# Side-chain swaps in a nanobody against an mRNA interferase

The target is an mRNA interferase from Campylobacterota.

Target sequence: MMVSRSEIWLANLNPVKKNNEMGKVRPVLVYQNDELNHSDYPTTIVIPLSTQLVDDAEPIRIRIDKKEKLKEDSDLVLTHIRAIDNNRFIEKLATLDIKQMQKVKELFEEIVQ

Starting nanobody, numbered sequentially rather than by an antibody scheme: QVQLVESGGSLVQPGGSLRLSCAASGRTDDIIIMGWFRQAPGKEREFVAAIIWSNGDTNYADSAKGRFTLSRDNTKNTVYLQMNSLKPDDTAVYYCAAAGIVDDVTKPENYKYWGQGTQVTVSS

The predicted pose of the binder on its target:
């Protein structure tokens, strides 16, 4: 299964677990560049989305309106950027446009300098 | 916008088996998770099992593990709960439920759509 930068995918974010741990299934934005995404590299850098909305929270959060298979308005939680194993991706939900991706880049740079 | 219709509830003897069905219709593209819950008289709804619509991954309550199997038929928008080795404690109304994005598949408050329920009675 091949993911590309700017795509929002449903992913299993549960830690490695000994019990019934299907509980954290969330959309994530693929932020990693496609040179890595389309290689044998085993992990992908992602930014998770949350349906627990917080207004006026930029640069920490970016509001993403529902679109395509992303059926709920969500906040992209920039401070929760992380790597996940490639086997955690389930299903593509949506794709962000160029303007949205530029905003993500600008606000993430603000967070990290 | 999503309608869920359960079927298959019946009276069975202890040790018996039943297969419950839940057919989904309407805006089924809103569904990511299908779940089964049950409610005995005087008790709260409790989680039984859940399945991810797109890939078939399942989660079972401890009370269901080893006895119940949840499966799906993508062509019929239907999930099936095969219940084996039934006990009197399994007596309840069984509800099918559907959800989108969830933090915890075991919490009934996270499910947006519900069926009408089907009665399962395990009695000699």

All structures and outcomes here are computed predictions, untested by experiment.

## Ile101 to Val

The binder's Ile101, in CDR3, rests against target Pro27 and Leu70. True or false: shortening it to Val would improve predicted binding over the starting design.

Result: False, the two would tie, so Ile stays. Val keeps both contacts and adds target Thr51, suggesting that a slightly smaller nonpolar side chain serves this patch equally well.

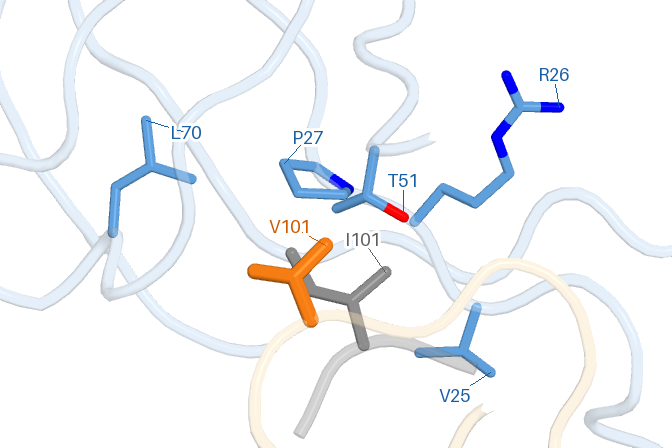
Ile101 to Val, with the old side chain gray, the new one orange, and target residues including Pro27, Thr51 and Leu70 blue. Dashes in these pictures mark polar contacts in a single prediction; the text goes by what most predictions agree on, which may be fewer bonds.

## Asp57 to Arg

In the binder's CDR2, Asp57 has no consistent contact with the target. Is Arg here predicted to improve on the current lead?

Result: No, a step backward. The variant cannot be placed reliably on the target. One possibility is that the new positive charge is repelled by nearby target Arg88.

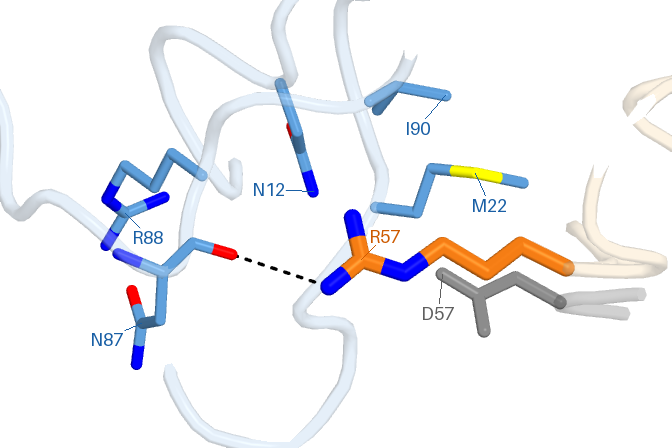
Asp57 to Arg, with target Met22, Asn87, Arg88 and Ile90.

## Asp30 to Arg and Ser54 to Ala

The binder's Asp30, in CDR1, grazes target Lys71, while its Ser54, in CDR2, lies against target Glu91 and hydrogen-bonds to it. Are Arg30 and Ala54 together positive, negative or null for predicted affinity?

Result: Positive, most likely, and both swaps carry forward. Arg30 leans on target Lys71, and Ala54 stays against Glu91 without the hydrogen bond. The binder shifts: its Lys65 gains a salt bridge to target Glu21, its Ile101 meets target Arg26, and its Val102 forms a backbone hydrogen bond with target Val25. This reseating may explain the gain, but neither swap can be credited alone.

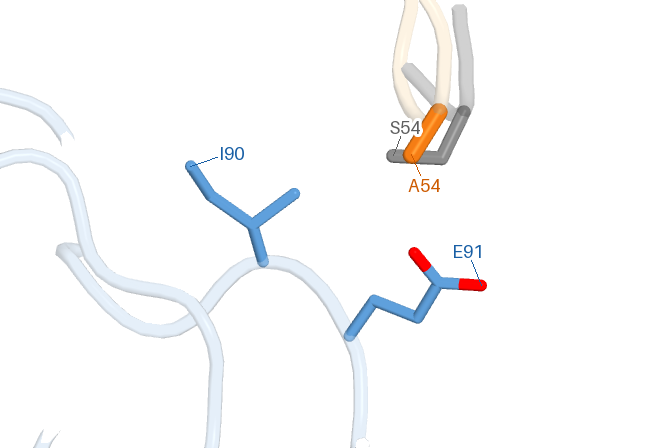
Ser54 to Ala, with target Ile90 and Glu91.

## Asp103 to Gly

Asp103 in the binder's CDR3 forms a salt bridge with target Arg26. True or false: the Gly variant would outperform the current lead in modelled binding.

Result: False, it would fall far short, and no dependable pose emerges. Gly removes the carboxylate and makes the backbone more flexible, probably costing the loop an anchor.

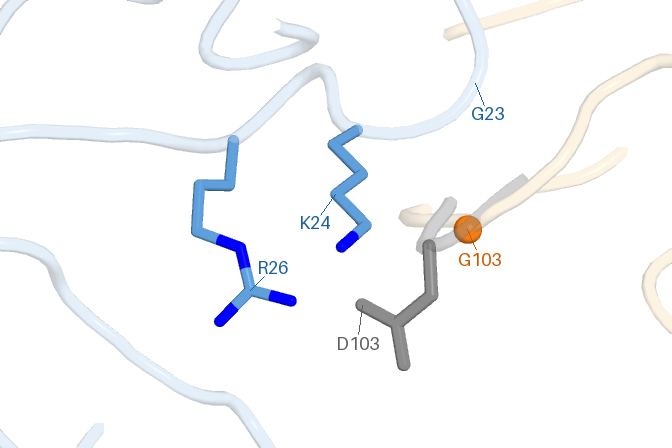
Asp103 to Gly, with target Gly23, Lys24 and Arg26.

## Asp29 to Gln

The binder's Asp29, in CDR1, makes a salt bridge with target Lys71. Would you expect Gln to be an improvement?

Result: No, it is a predicted step backward, with an uncertain binding position. Gln can hydrogen-bond but is neutral, so the charge facing the lysine may matter.

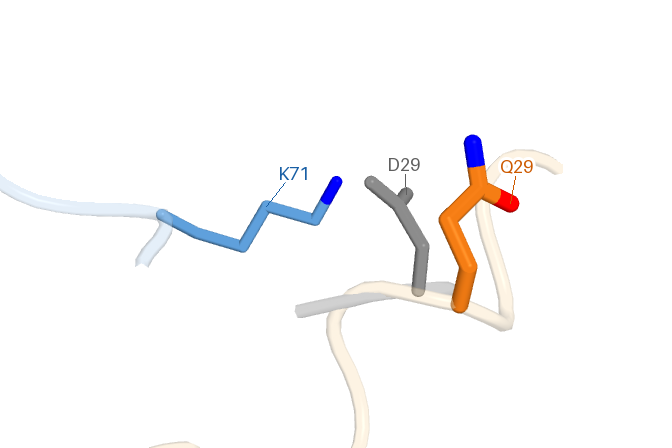
Asp29 to Gln, with target Lys71.

## Asn110 to Glu

Asn110 in the binder's CDR3 makes no lasting target contact. How would you rate Glu here for predicted affinity: positive, negative or null?

Result: Positive, most likely, and Glu110 joins the current lead. It has no steady contact either. Elsewhere, the backbone of binder Tyr60 gains a hydrogen bond to target Glu21, and binder Ile101 reaches target Thr51. The contacts do not explain how the swap helps.

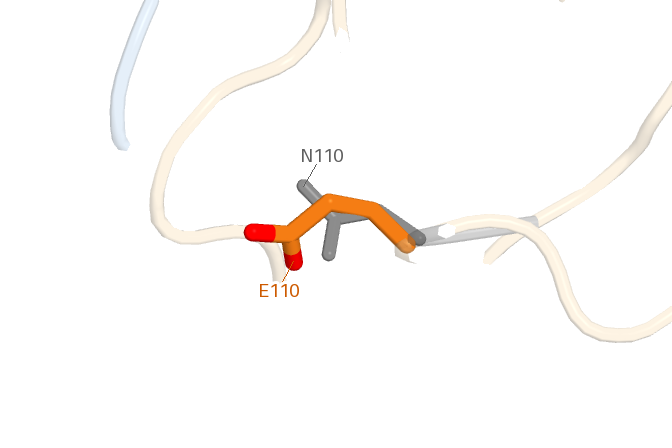
Asn110 to Glu, with no target residue close enough to draw.

## Asp57 to Arg, with Glu110 present

In the current lead, the binder's Asp57 just brushes target Met22. True or false: Arg would improve predicted binding in this setting.

Result: False, it would underperform badly, with no trustworthy pose. Losses in two backgrounds suggest that Arg's charge or bulk is unwelcome near target Arg88, although Asp itself touches so little.

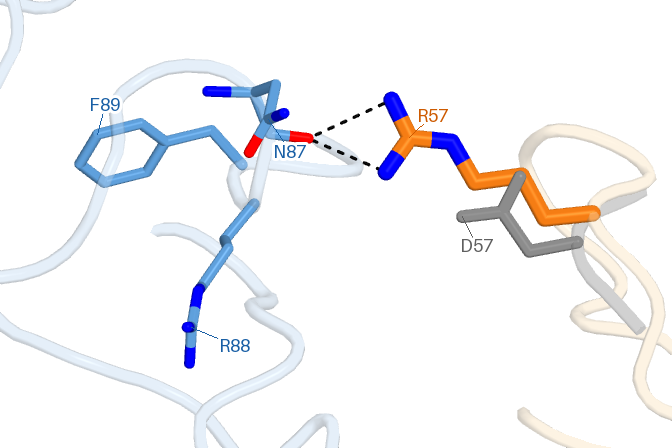
Asp57 to Arg, with target Asn87, Arg88 and Phe89.

## Ile33 to Trp and Asp103 to Leu

The binder's Ile33, in CDR1, sits against target Val25, and its Asp103 pairs with target Arg26. Is a variant with Trp33 and Leu103 predicted to be an improvement?

Result: No, a long step backward, and its placement is unresolved. Trp may crowd the valine, and Leu cannot form a salt bridge. Either could account for the loss.

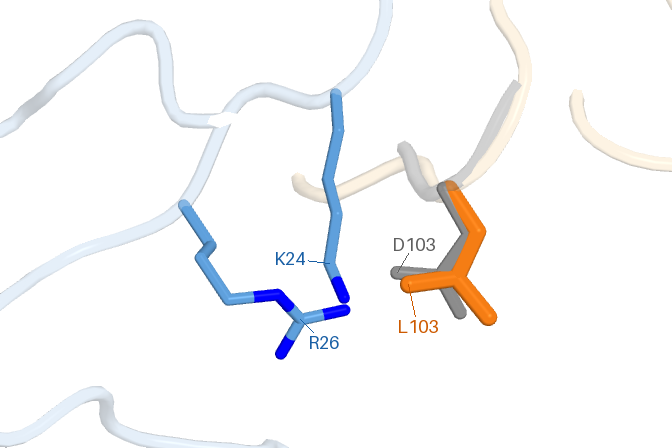
Asp103 to Leu, with the variant laid onto the earlier design's pose beside target Lys24 and Arg26.

## Val102 to Pro and Asp104 to Leu

In CDR3, binder Val102 touches target Val25 and shares a backbone hydrogen bond with it, while binder Asp104 skims target Gly23. Are Pro102 and Leu104 together positive, negative or null for computed affinity?

Result: Strongly negative, most likely, with no reliable complex to inspect. Pro lacks a backbone NH and could disrupt the pairing with the target strand, but its effect cannot be separated from that of Leu104.

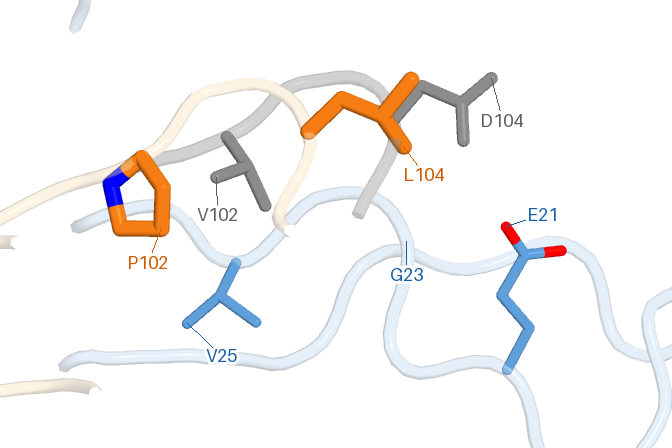
Val102 to Pro and Asp104 to Leu, with target Glu21, Gly23 and Val25.

## Arg30 to Asp and Ile33 to Val

Binder Arg30 now forms a salt bridge with target Glu72, and binder Ile33 still meets target Val25. True or false: Asp30 with Val33 would beat the current lead in predicted binding.

Result: False, it would underperform. Asp30 only grazes target Lys71, and Val33 hardly reaches target Val25. The binder moves, and its Asp29 gains a salt bridge to Lys71, but its Ile52 loses target Met22 and its Asn59 loses target Glu21 and Met22. Either swap might be loosening CDR2 through this shift.

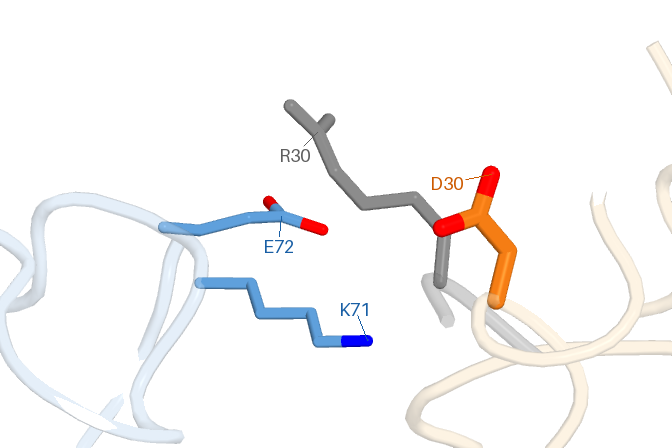
Arg30 to Asp, with target Lys71 and Glu72.

## Arg30 to Leu

The current lead retains Arg30 and its salt bridge to target Glu72. Would you expect Leu here to be an improvement?

Result: Yes, a predicted improvement, and Leu30 is kept. It lies against target Lys71, which also gains packing and a salt bridge from binder Asp29. Binder Tyr60 loses its hydrogen bond to target Glu21. Leu plausibly suits the lysine's hydrocarbon stem without placing a second positive charge beside it.

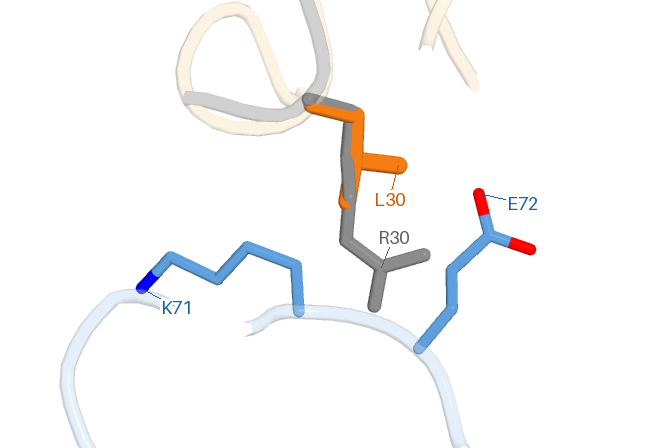
Arg30 to Leu, with target Lys71 and Glu72.

## Asn55 to Tyr

Asn55 in the binder's CDR2 rests on target Ile90. Is Tyr positive, negative or null for predicted affinity?

Result: Strongly negative, most likely. Tyr touches target Ile90 and Glu91, but binder Ile52 loses Ile90, and binder Asp29 no longer packs against target Lys71. The large ring seems to make its contacts at the expense of existing ones.

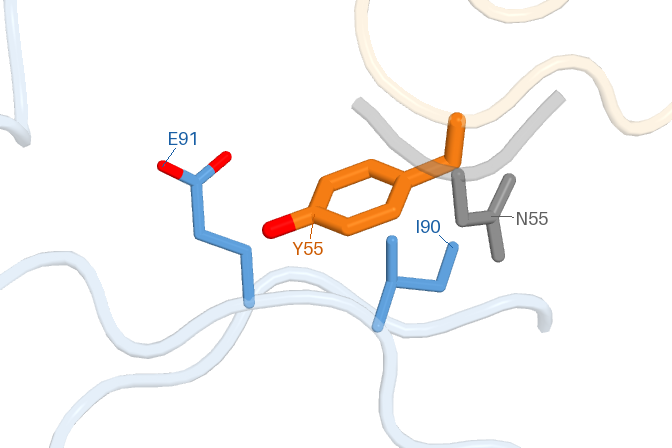
Asn55 to Tyr, with target Ile90 and Glu91.

## Ile33 to Ala

The binder's Ile33 makes a nonpolar contact with target Val25. True or false: the Ala variant would outperform the current lead in modelled binding.

Result: False, it would do far worse. Ala makes no steady contact, binder Ile52 loses target Ile90, and binder Lys65 loses its salt bridge to target Glu21. A new backbone hydrogen bond between binder Asp104 and target Gly23 does not compensate. Ala is probably too short to support this hydrophobic patch.

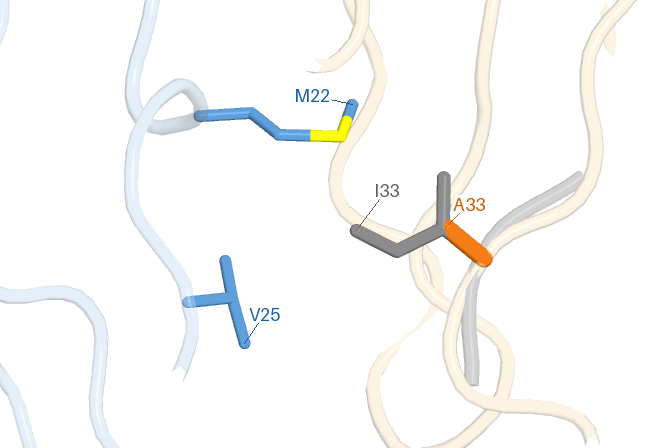
Ile33 to Ala, with target Met22 and Val25.

## Asp103 to Tyr

Binder Asp103 still pairs its charge with target Arg26. Is Tyr predicted to improve on it?

Result: No, a large step backward, leaving the binding position in doubt. An aromatic ring can stack on arginine, but here it appears to be no substitute for a compact negative charge.

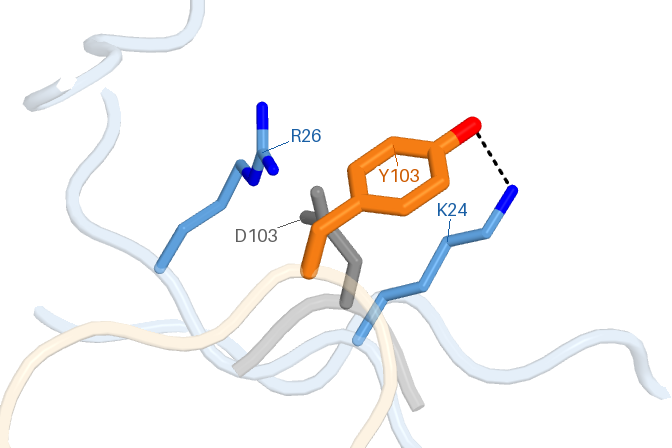
Asp103 to Tyr, with target Lys24 and Arg26.

## Ile52 to Leu

Ile52 in the binder's CDR2 nestles among target Met22, Val25 and Ile90. How would you rate Leu for computed affinity: positive, negative or null?

Result: Null, most likely, so Ile stays. Leu touches the same three residues, suggesting that nonpolar volume matters more here than where the side chain branches.

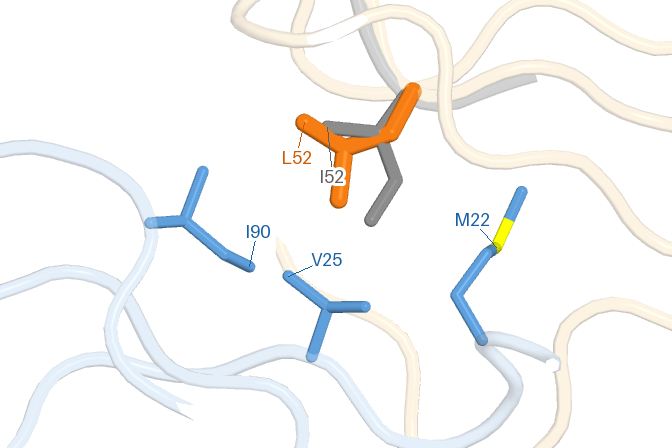
Ile52 to Leu, with target Met22, Val25 and Ile90.

## Ile101 to Pro

The binder's Ile101 now lies against target Arg26, Pro27 and Thr51. True or false: Pro would improve predicted binding over the current lead.

Result: True, and the swap is kept. Pro holds all three contacts. Binder Asp103 adds a salt bridge to target Lys24, while binder Val102 loses its packing against target Val25 but keeps the backbone bond. Since Val only tied here earlier, the gain may come from Pro shaping the loop rather than from smaller size.

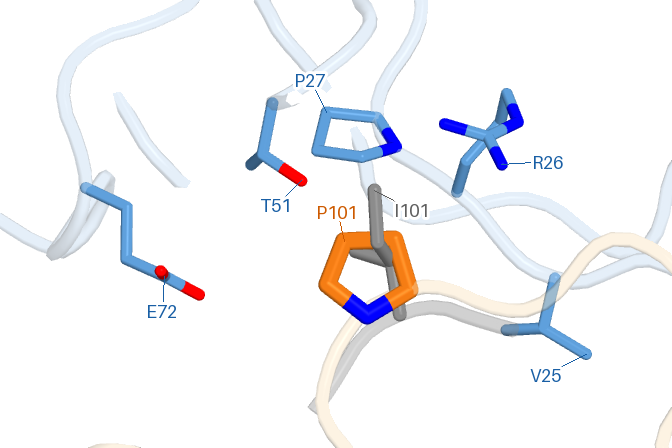
Ile101 to Pro, with target Arg26, Pro27 and Thr51.

## What this target wants from a binder

The best design combines Asp30 to Leu, Ser54 to Ala, Ile101 to Pro and Asn110 to Glu. It is predicted to bind far better than the start, with a confidently modelled interface.

Final sequence: QVQLVESGGSLVQPGGSLRLSCAASGRTDLIIIMGWFRQAPGKEREFVAAIIWANGDTNYADSAKGRFTLSRDNTKNTVYLQMNSLKPDDTAVYYCAAAGPVDDVTKPEEYKYWGQGTQVTVSS

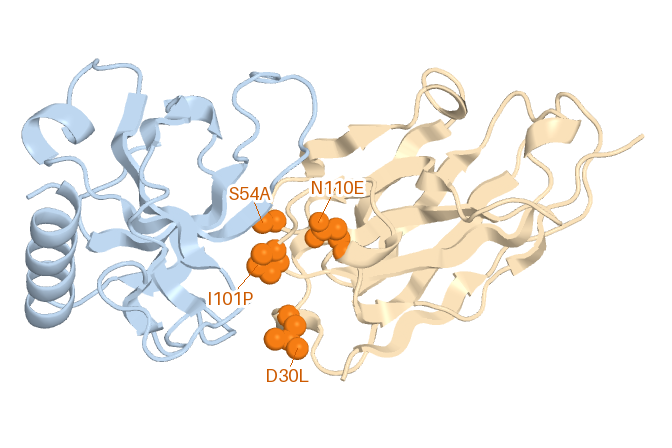
The final complex, with the target pale blue, the binder pale orange and side chains that differ from the start as orange spheres.

The predictions favor a CDR3 that pairs backbone to backbone with the target, binder Val102 with target Val25 and binder Val105 with target Gly23. Within that loop they prefer Pro at 101 and the negative charge of Asp103, facing target Lys24 and Arg26.

They also favor medium-sized nonpolar side chains over target Met22, Val25 and Ile90: Ile at binder position 33 and Ile or Leu at 52, with compact Ala54 and Asn55 alongside. Binder Asn59 adds a hydrogen bond to the backbone of target Met22. Near target Lys71, the preferred binder residues are Asp29 and Leu30, although Leu30's own contact does not persist in the final model. Binder Lys112 supplies a positive partner for target Glu72, and binder Glu110 is favored without a clear structural reason.

In the binder, the predictions argue against removing the acid at 29 or 103, shrinking 33 to Ala, or putting Tyr at 55 or Arg at 57. Trp33, Val33, Pro102 and Leu104 are also suspect, though each appears only alongside another swap.